Biochemist: The target is a DUF2695 domain-containing protein from Nocardioides: MVEPSESECLLCFLRRAVAGDGCAHTWEHVLRFREARVPRAVGLEQRLLGVGARCDCTVLERGFWPARALWQRDLDTDELTEPTPWPGCAGVGATSARPCAHWVRRTRWDVPSGW

The starting binder is a nanobody, numbered sequentially rather than by an antibody scheme: QVQLQESGGGLVQAGGSLRLSCAASGSISSYDDYGWYRQAPGKEREFVAGISGDGITFYADSVKGRFTISRDNAKNTVYLQMNSLKPEDTAVYYCAVDKIRPYPDDGIQVKVEEYWGQGTQVTVSS

Structure prediction before any mutation:
């Protein structure tokens, strides 16, 4: 069982919840976050559809990247990888569904070049 | 609702430079994403460069190191500096904008519309 923390943003919560409890390809974790943290944000699921998400795990897969500064270069493969371990949430307001500073919106283009 | 006007195209010798401009008017905000695309005769339109509302830049492999995209939010104008031009860069270049709507309560930013300019011809002679 994974529950959102008081200052944890939606995206950091989803990362933990999908890793710990998996994704049933529903909005289960998003709805848990909304009920616990932002019960009046009734448009949240609809907004997430707008970034291409269809379930909990696709929010991250299709909607957002970790901030570029957090990516790590693997010394063995010379490839950029997502941060491991995850540095945790940068924090958001108690009633906020906003992404924290550790996340950036994906665009329709591939991973940014020229960082 | 949004009009895009490209300029700066023309004829240039290989190895030369051009700077394209895309002036946007109408319902424009700093959140919007801009892209440059090109289409050579008989080929499909291809992505060249993009710049997001957050200022993150993207480039096609064929232009990395030679082209630079930038934007001036005060003028609602996006630029494509094209250096070391090759005959293969000959094409009609199009500016496009993806209109992004931020939603204050949840902070989610959604693409809601896209608009295209009419294009500007770039011809690189050998």
């Amino acid at each position: 069982m994974v529950e959102p923390s008081e200052s944890e943003c939606l995206l950091c919560f989803l990362r933990r919840a999908v890793a710990g409890d998996g994704c049933a390809h529903t909005w289960e974790h998003v709805l848990r976050f909304r009920e616990a943290r932002v019960p009046r944000a009734v448009g949240l699921e609809q907004r997430l559809l707008g970034v291409g998400a269809r379930c909990d795990c696709t929010v991250l897969e299709r909607g957002f990247w970790p901030a570029r500064a957090l990516w790590q270069r693997d010394l063995d493969t010379d490839e950029l990888t997502e941060p491991t371990p995850w540095p945790g949430c940068a924090g958001v307001g108690a009633t906020s569904a906003r992404p924290c500073a550790h996340w950036v919106r994906r665009t329709r283009w591939d991973v940014p070049s020229g960082w | 609702q949004v009009q895009l006007q490209e300029s700066g195209g023309g004829l240039v010798q290989a190895g030369g430079s051009l700077r394209l401009s895309c002036a946007a008017s109408g319902s424009i905000s700093s959140y919007d994403d801009y892209g440059w695309y090109r289409q050579a005769p008989g080929k499909e339109r291809e992505f060249v460069a993009g710049i997001s509302g957050d200022g993150i830049t993207f480039y096609a492999d064929s232009v990395k190191g030679r082209f630079t995209i930038s934007r001036d939010n005060a003028k609602n104008t996006v630029y494509l500096q094209m250096n070391s031009l090759k005959p293969e860069d000959t094409a009609v270049y199009y500016c496009a904008v993806d209109k992004i709507r931020p939603y204050p309560d949840d902070g989610i930013q959604v693409k809601v519309e896209e608009y295209w300019g009419q294009g500007t011809q770039v011809t690189v002679s050998s």

Where do they meet?

Structural biologist: The site includes a helix bearing target Arg47 and a loop bearing target Arg105, Arg108 and Trp109. The binder's CDR3 spans both, while CDR1, CDR2 and framework residues gather around Trp109. All structures and binding outcomes here are computed predictions, not measurements.

Biochemist: The first step is Tyr103Ile in CDR3, where the tyrosine rests against target Arg47. What happens?

Structural biologist: Computed binding goes down sharply, and the variant has no reliable pose. A flat ring probably suits arginine's planar end better than a short, branched chain does. The starting design remains the parent, the running best.

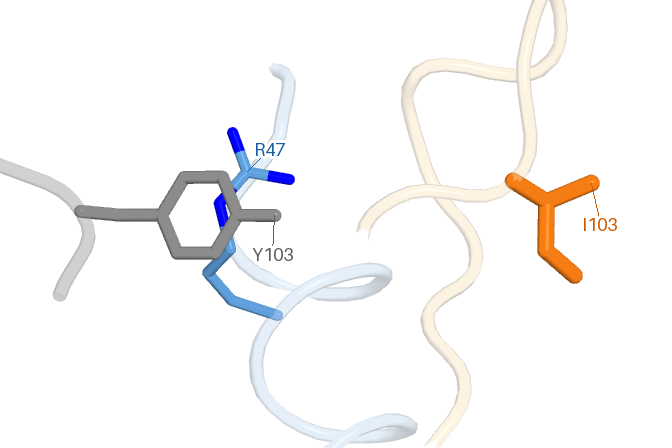
Tyr103Ile placed on the parent's pose, with the old side chain gray, the new one orange and target Arg47 blue. Only one of the repeated predictions is pictured each time, with dashes for its possible hydrogen bonds; only those that persist from model to model count as bonds in the text.

Biochemist: What about Asp54Glu/Phe58Tyr in CDR2? Asp54 has no steady contact, while Phe58 lies along target Trp109 through Pro112.

Structural biologist: The modelled interface improves, making this the parent. Glu54 reaches target Val104, and Tyr58 contacts target Thr107, Trp109 and Asp110, hydrogen bonding to the last. Either the longer reach or the added hydroxyl could be responsible.

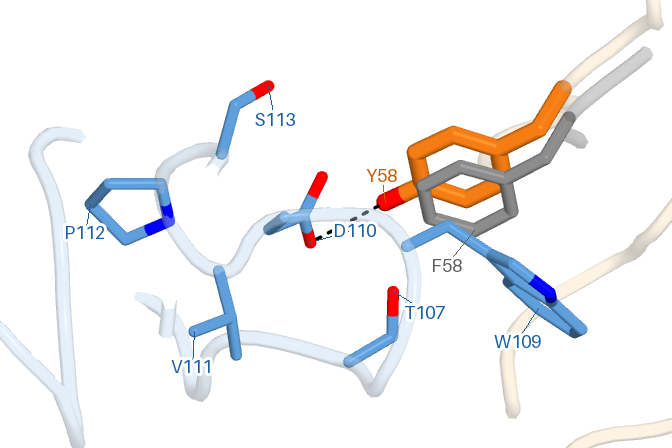
Phe58Tyr beside target Thr107 and Trp109 through Ser113.

Biochemist: Next is Lys111Pro in CDR3. The lysine sits near target Arg108, another positive charge.

Structural biologist: This is expected to enhance affinity and is carried forward. Pro111 only grazes target Gly50, so relief of repulsion or a stiffer loop is the likely benefit. Elsewhere, binder Ile56 trades target Arg68 for Val104, binder Ile108 leaves target Phe64, and binder Tyr58 loses its hydrogen bond to target Asp110.

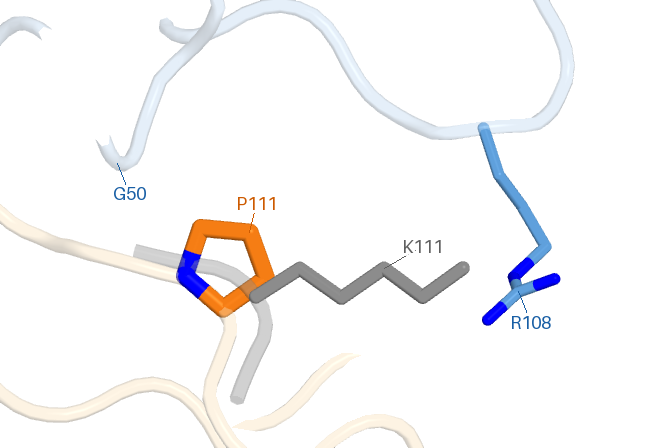
Lys111Pro with target Gly50 and Arg108.

Biochemist: And Gly107Asn? This CDR3 glycine lightly brushes target Arg98 and Pro99.

Structural biologist: The variant is expected to be a much weaker binder. Asn107 still skims Arg98, but neighbouring binder Asp106 loses its backbone hydrogen bond to that residue. Glycine may allow a loop shape that a side chain disturbs.

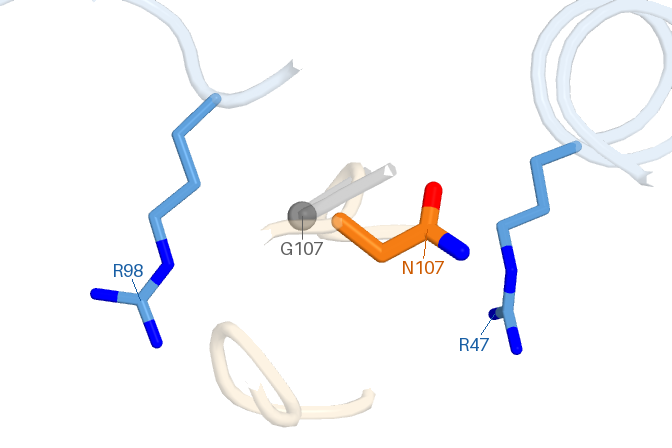
Gly107Asn with target Arg47 and Arg98.

Biochemist: Then comes Tyr58Val in CDR2. In the parent, the tyrosine hydrogen bonds to target Thr107 and also lies against Trp109, Val111 and Pro112.

Structural biologist: The modelled interface deteriorates severely, with no dependable placement of the binder. Valine is probably too short to cover that stretch, and it has no hydroxyl.

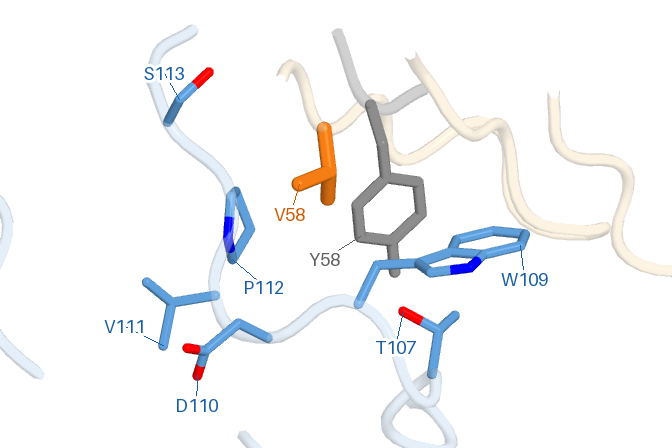
Tyr58Val beside target Thr107 and Trp109 through Ser113.

Biochemist: What of Tyr58Val/Asp106Trp? Tyr58 has those same partners, while Asp106 in CDR3 touches target Leu44 and pairs its backbone with target Ala97 and Arg98.

Structural biologist: Computed binding goes far down, and no trustworthy pose emerges. Tyr58Val does that alone, so the tryptophan's own effect is unknown.

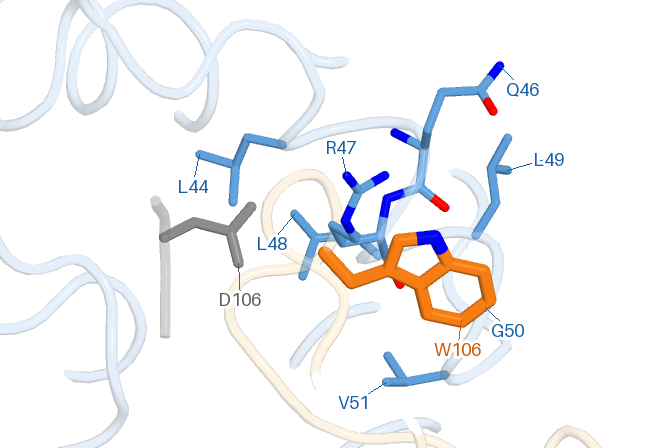
Asp106Trp placed on the parent's pose, near target Leu44 and Gln46 through Val51.

Biochemist: How does Gly107Gln fare, replacing the CDR3 glycine beside target Arg98 and Pro99?

Structural biologist: It is predicted to diminish binding greatly. Gln107 makes only glancing contact with Arg98, while binder Ile56, Asp106 and Ile108 lose their packing against target Val104, Leu44 and Arg47, respectively. Both amide substitutions suggest a need for glycine's small size or backbone freedom.

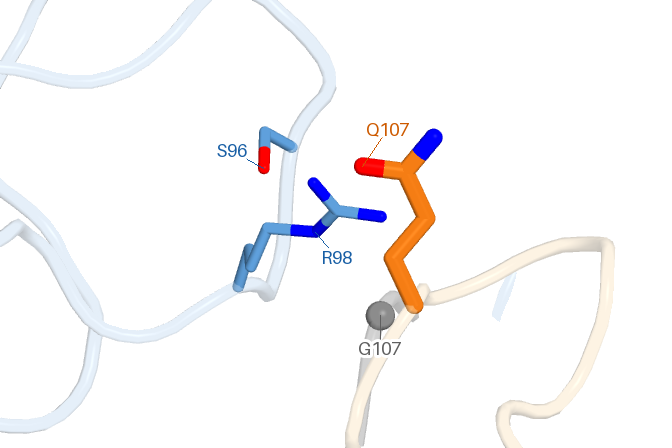
Gly107Gln with target Ser96 and Arg98.

Biochemist: Tyr103Glu exchanges the CDR3 ring on target Arg47 for an acid. What follows?

Structural biologist: That is expected to reduce affinity. Glu103 keeps the contact and forms a salt bridge, but binder Ile108 comes away from Arg47. Taken with the isoleucine result, this suggests that the ring offers something neither opposite charge nor hydrophobicity alone replaces.

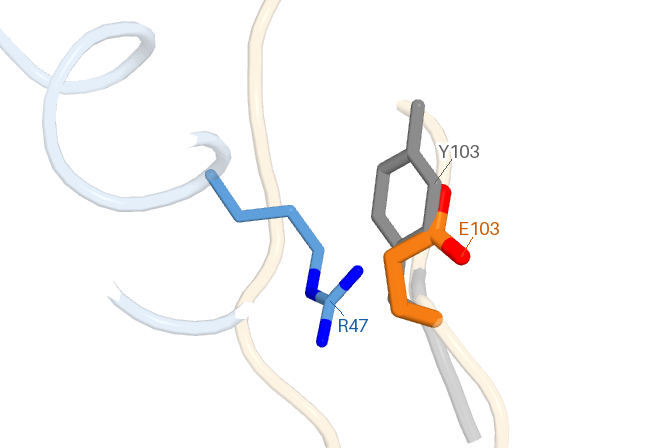
Tyr103Glu beside target Arg47.

Biochemist: Asp98Tyr/Glu114Gln changes two CDR3 acids, each salt-bridged to target Arg108. What is the prediction?

Structural biologist: Computed binding goes down steeply, leaving no convincing pose. Removing both negative partners of the arginine is the likely cause, though the two changes cannot be separated and tyrosine's bulk may contribute.

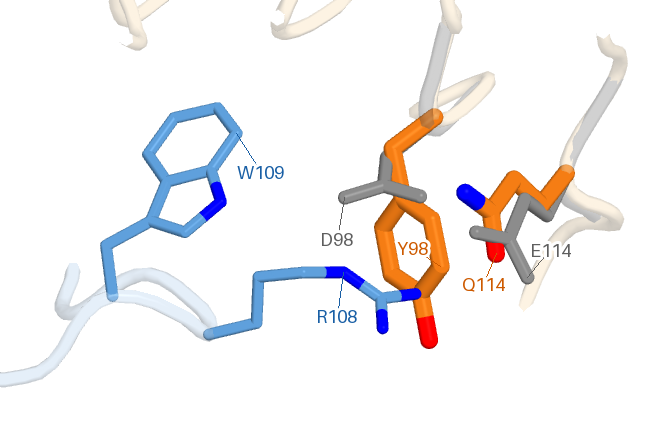
Asp98Tyr/Glu114Gln placed on the parent's pose, with target Arg108 and Trp109.

Biochemist: What about Gly35Ala in CDR1, where the glycine just reaches target Trp109?

Structural biologist: The modelled interface deteriorates. Ala35 makes fuller contact with the tryptophan, so the contacts do not explain it. Perhaps the methyl takes up room the ring needs.

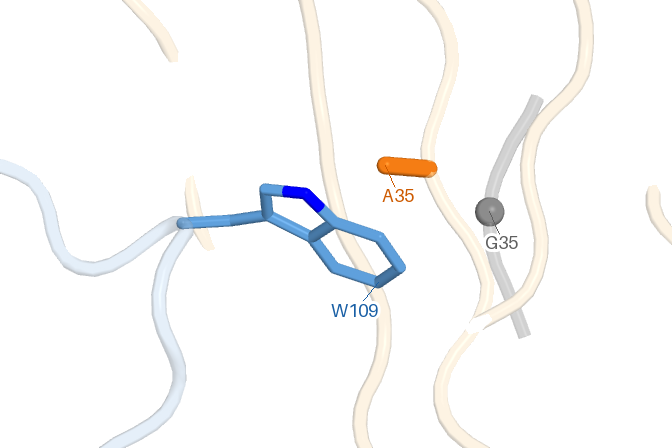
Gly35Ala beside target Trp109.

Biochemist: Next, Gln109Ala in CDR3. In the parent, the glutamine only skims target Val51 and Arg105.

Structural biologist: This change is predicted to boost binding, and the variant becomes the parent. Ala109 keeps the same faint contacts, which leaves the reason unclear. Shedding a flexible polar chain with little to do might lower the cost of settling the loop.

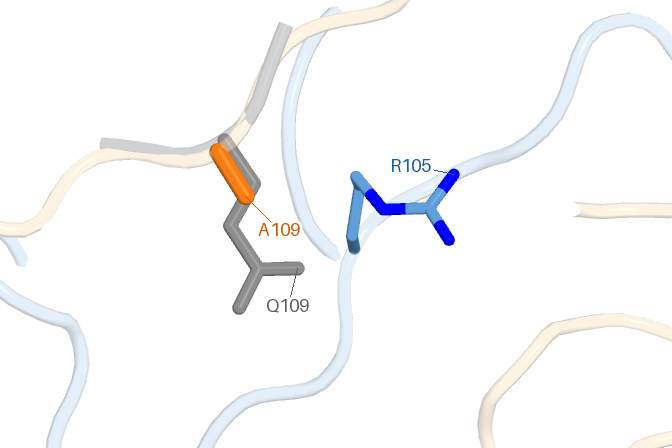
Gln109Ala beside target Arg105.

Biochemist: And Lys99Val/Ile100Tyr, also in CDR3? Lys99 has no lasting partner, while Ile100 leans on target Arg105.

Structural biologist: Computed binding goes down. Val99 stays unengaged, and Tyr100 both packs against Arg105 and hydrogen bonds to it. Binder Tyr31 gains a backbone hydrogen bond to that arginine, while binder Asp105 and Ile108 reach target Ala41 and Ala97, respectively. These gains do not account for the decline, and neither change can be singled out.

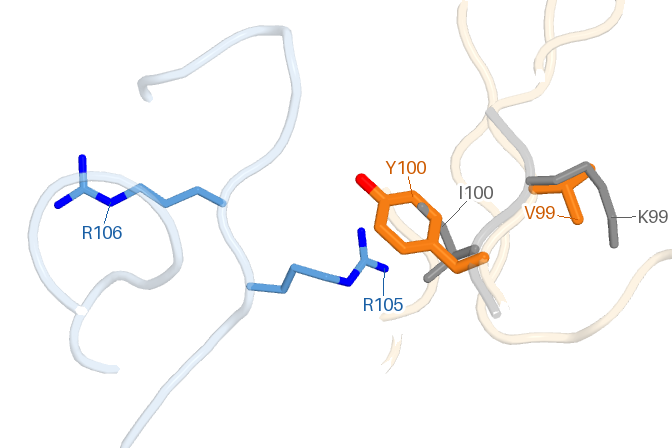
Lys99Val/Ile100Tyr with target Arg105 and Arg106.

Biochemist: Val112Ile enlarges a CDR3 residue that has no regular contact with the target. How does it do?

Structural biologist: It is expected to be a weaker binder. Ile112 has no steady contact either, but binder Ile56 loses its packing against target Trp115, suggesting an indirect effect.

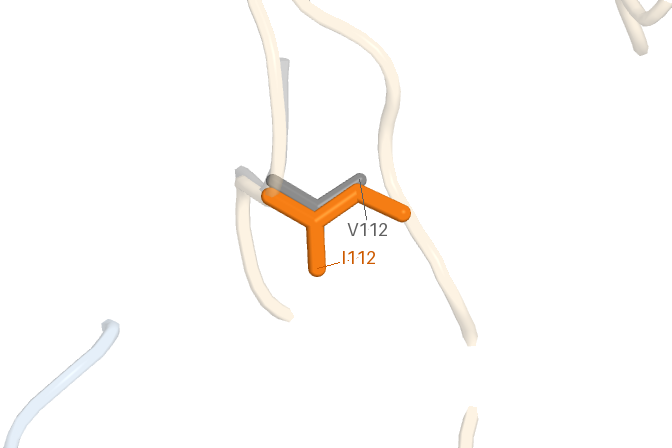
Val112Ile, with no target residue near enough to draw.

Biochemist: What about Ile28Thr in CDR1, another position without a steady target partner?

Structural biologist: Computed binding is essentially unchanged, and the parent stays. Thr28 also makes no lasting contact, which probably explains why its polarity matters little.

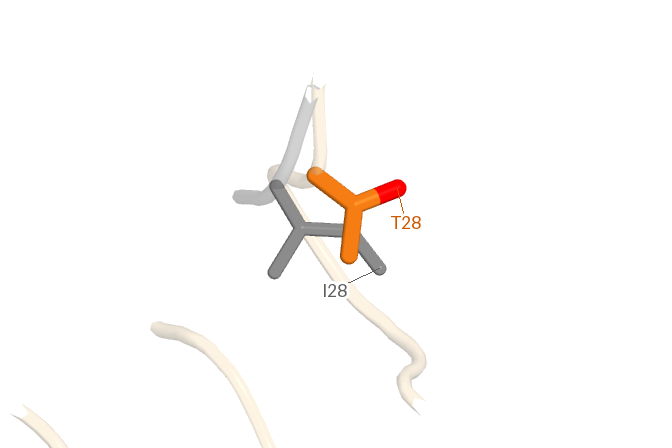
Ile28Thr, with no target residue within drawing range.

Biochemist: Now Gly53Ala/Tyr59Thr in CDR2. Gly53 grazes target Arg105, while Tyr59 rests against target Ser113 and makes a backbone hydrogen bond to it.

Structural biologist: The pair is expected to reduce affinity greatly, and the binder cannot be placed with confidence. Crowding at binder position 53 or loss of the ring at 59 could each be the cause.

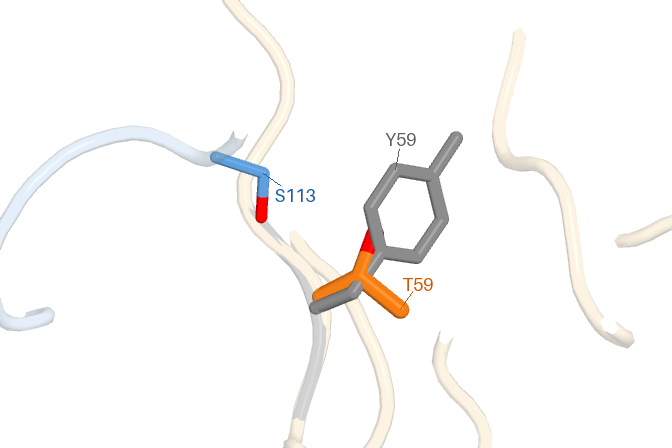
Tyr59Thr placed on the parent's pose, beside target Ser113.

Biochemist: Which design comes out best overall?

Structural biologist: The one carrying Asp54Glu/Phe58Tyr/Gln109Ala/Lys111Pro. It is expected to be a much stronger binder than the start, though confidence in its modelled interface is moderate.

Its sequence is: QVQLQESGGGLVQAGGSLRLSCAASGSISSYDDYGWYRQAPGKEREFVAGISGEGITYYADSVKGRFTISRDNAKNTVYLQMNSLKPEDTAVYYCAVDKIRPYPDDGIAVPVEEYWGQGTQVTVSS

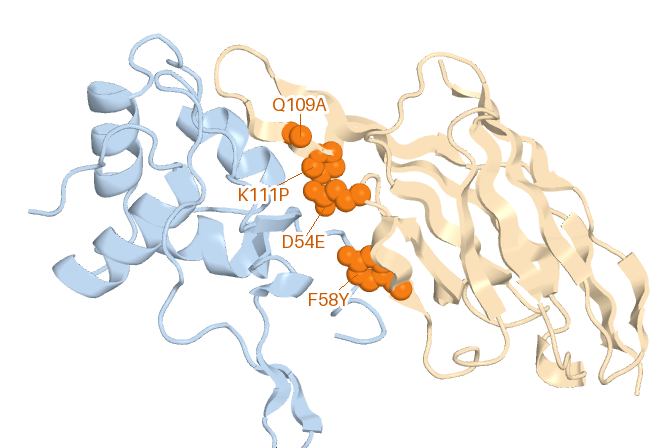
The whole final complex, with the target pale blue, the binder pale orange and side chains that differ from the start as orange spheres.

Biochemist: So what does this target want from a binder?

Structural biologist: The predictions favor acids facing its arginines: binder Asp33 at target Arg105, Asp98 and Glu114 at target Arg108, and Asp106 at target Arg47. They favor aromatic rings too, with binder Tyr37, Phe47 and Tyr58 around target Trp109, and Tyr103 on Arg47.

Hydrophobic side chains fill out the modelled interface: binder Ile56 and Ile100 on the target's loop, and Ile108 and Val110 on its helix. Backbone hydrogen bonds tie binder Asp106 to target Ala97 and Arg98, and binder Thr57 and Tyr59 to target Ser113.

Within the binder, the predictions prefer glycine at 35 and 107, alanine at 109, and proline over a positive lysine at 111. They argue against removing the rings at 58 or 103, replacing both acids at 98 and 114, changing Gly53 and Tyr59 together, or enlarging Val112. Extra contacts alone, as with Gly35Ala or Lys99Val/Ile100Tyr, do not ensure better computed binding.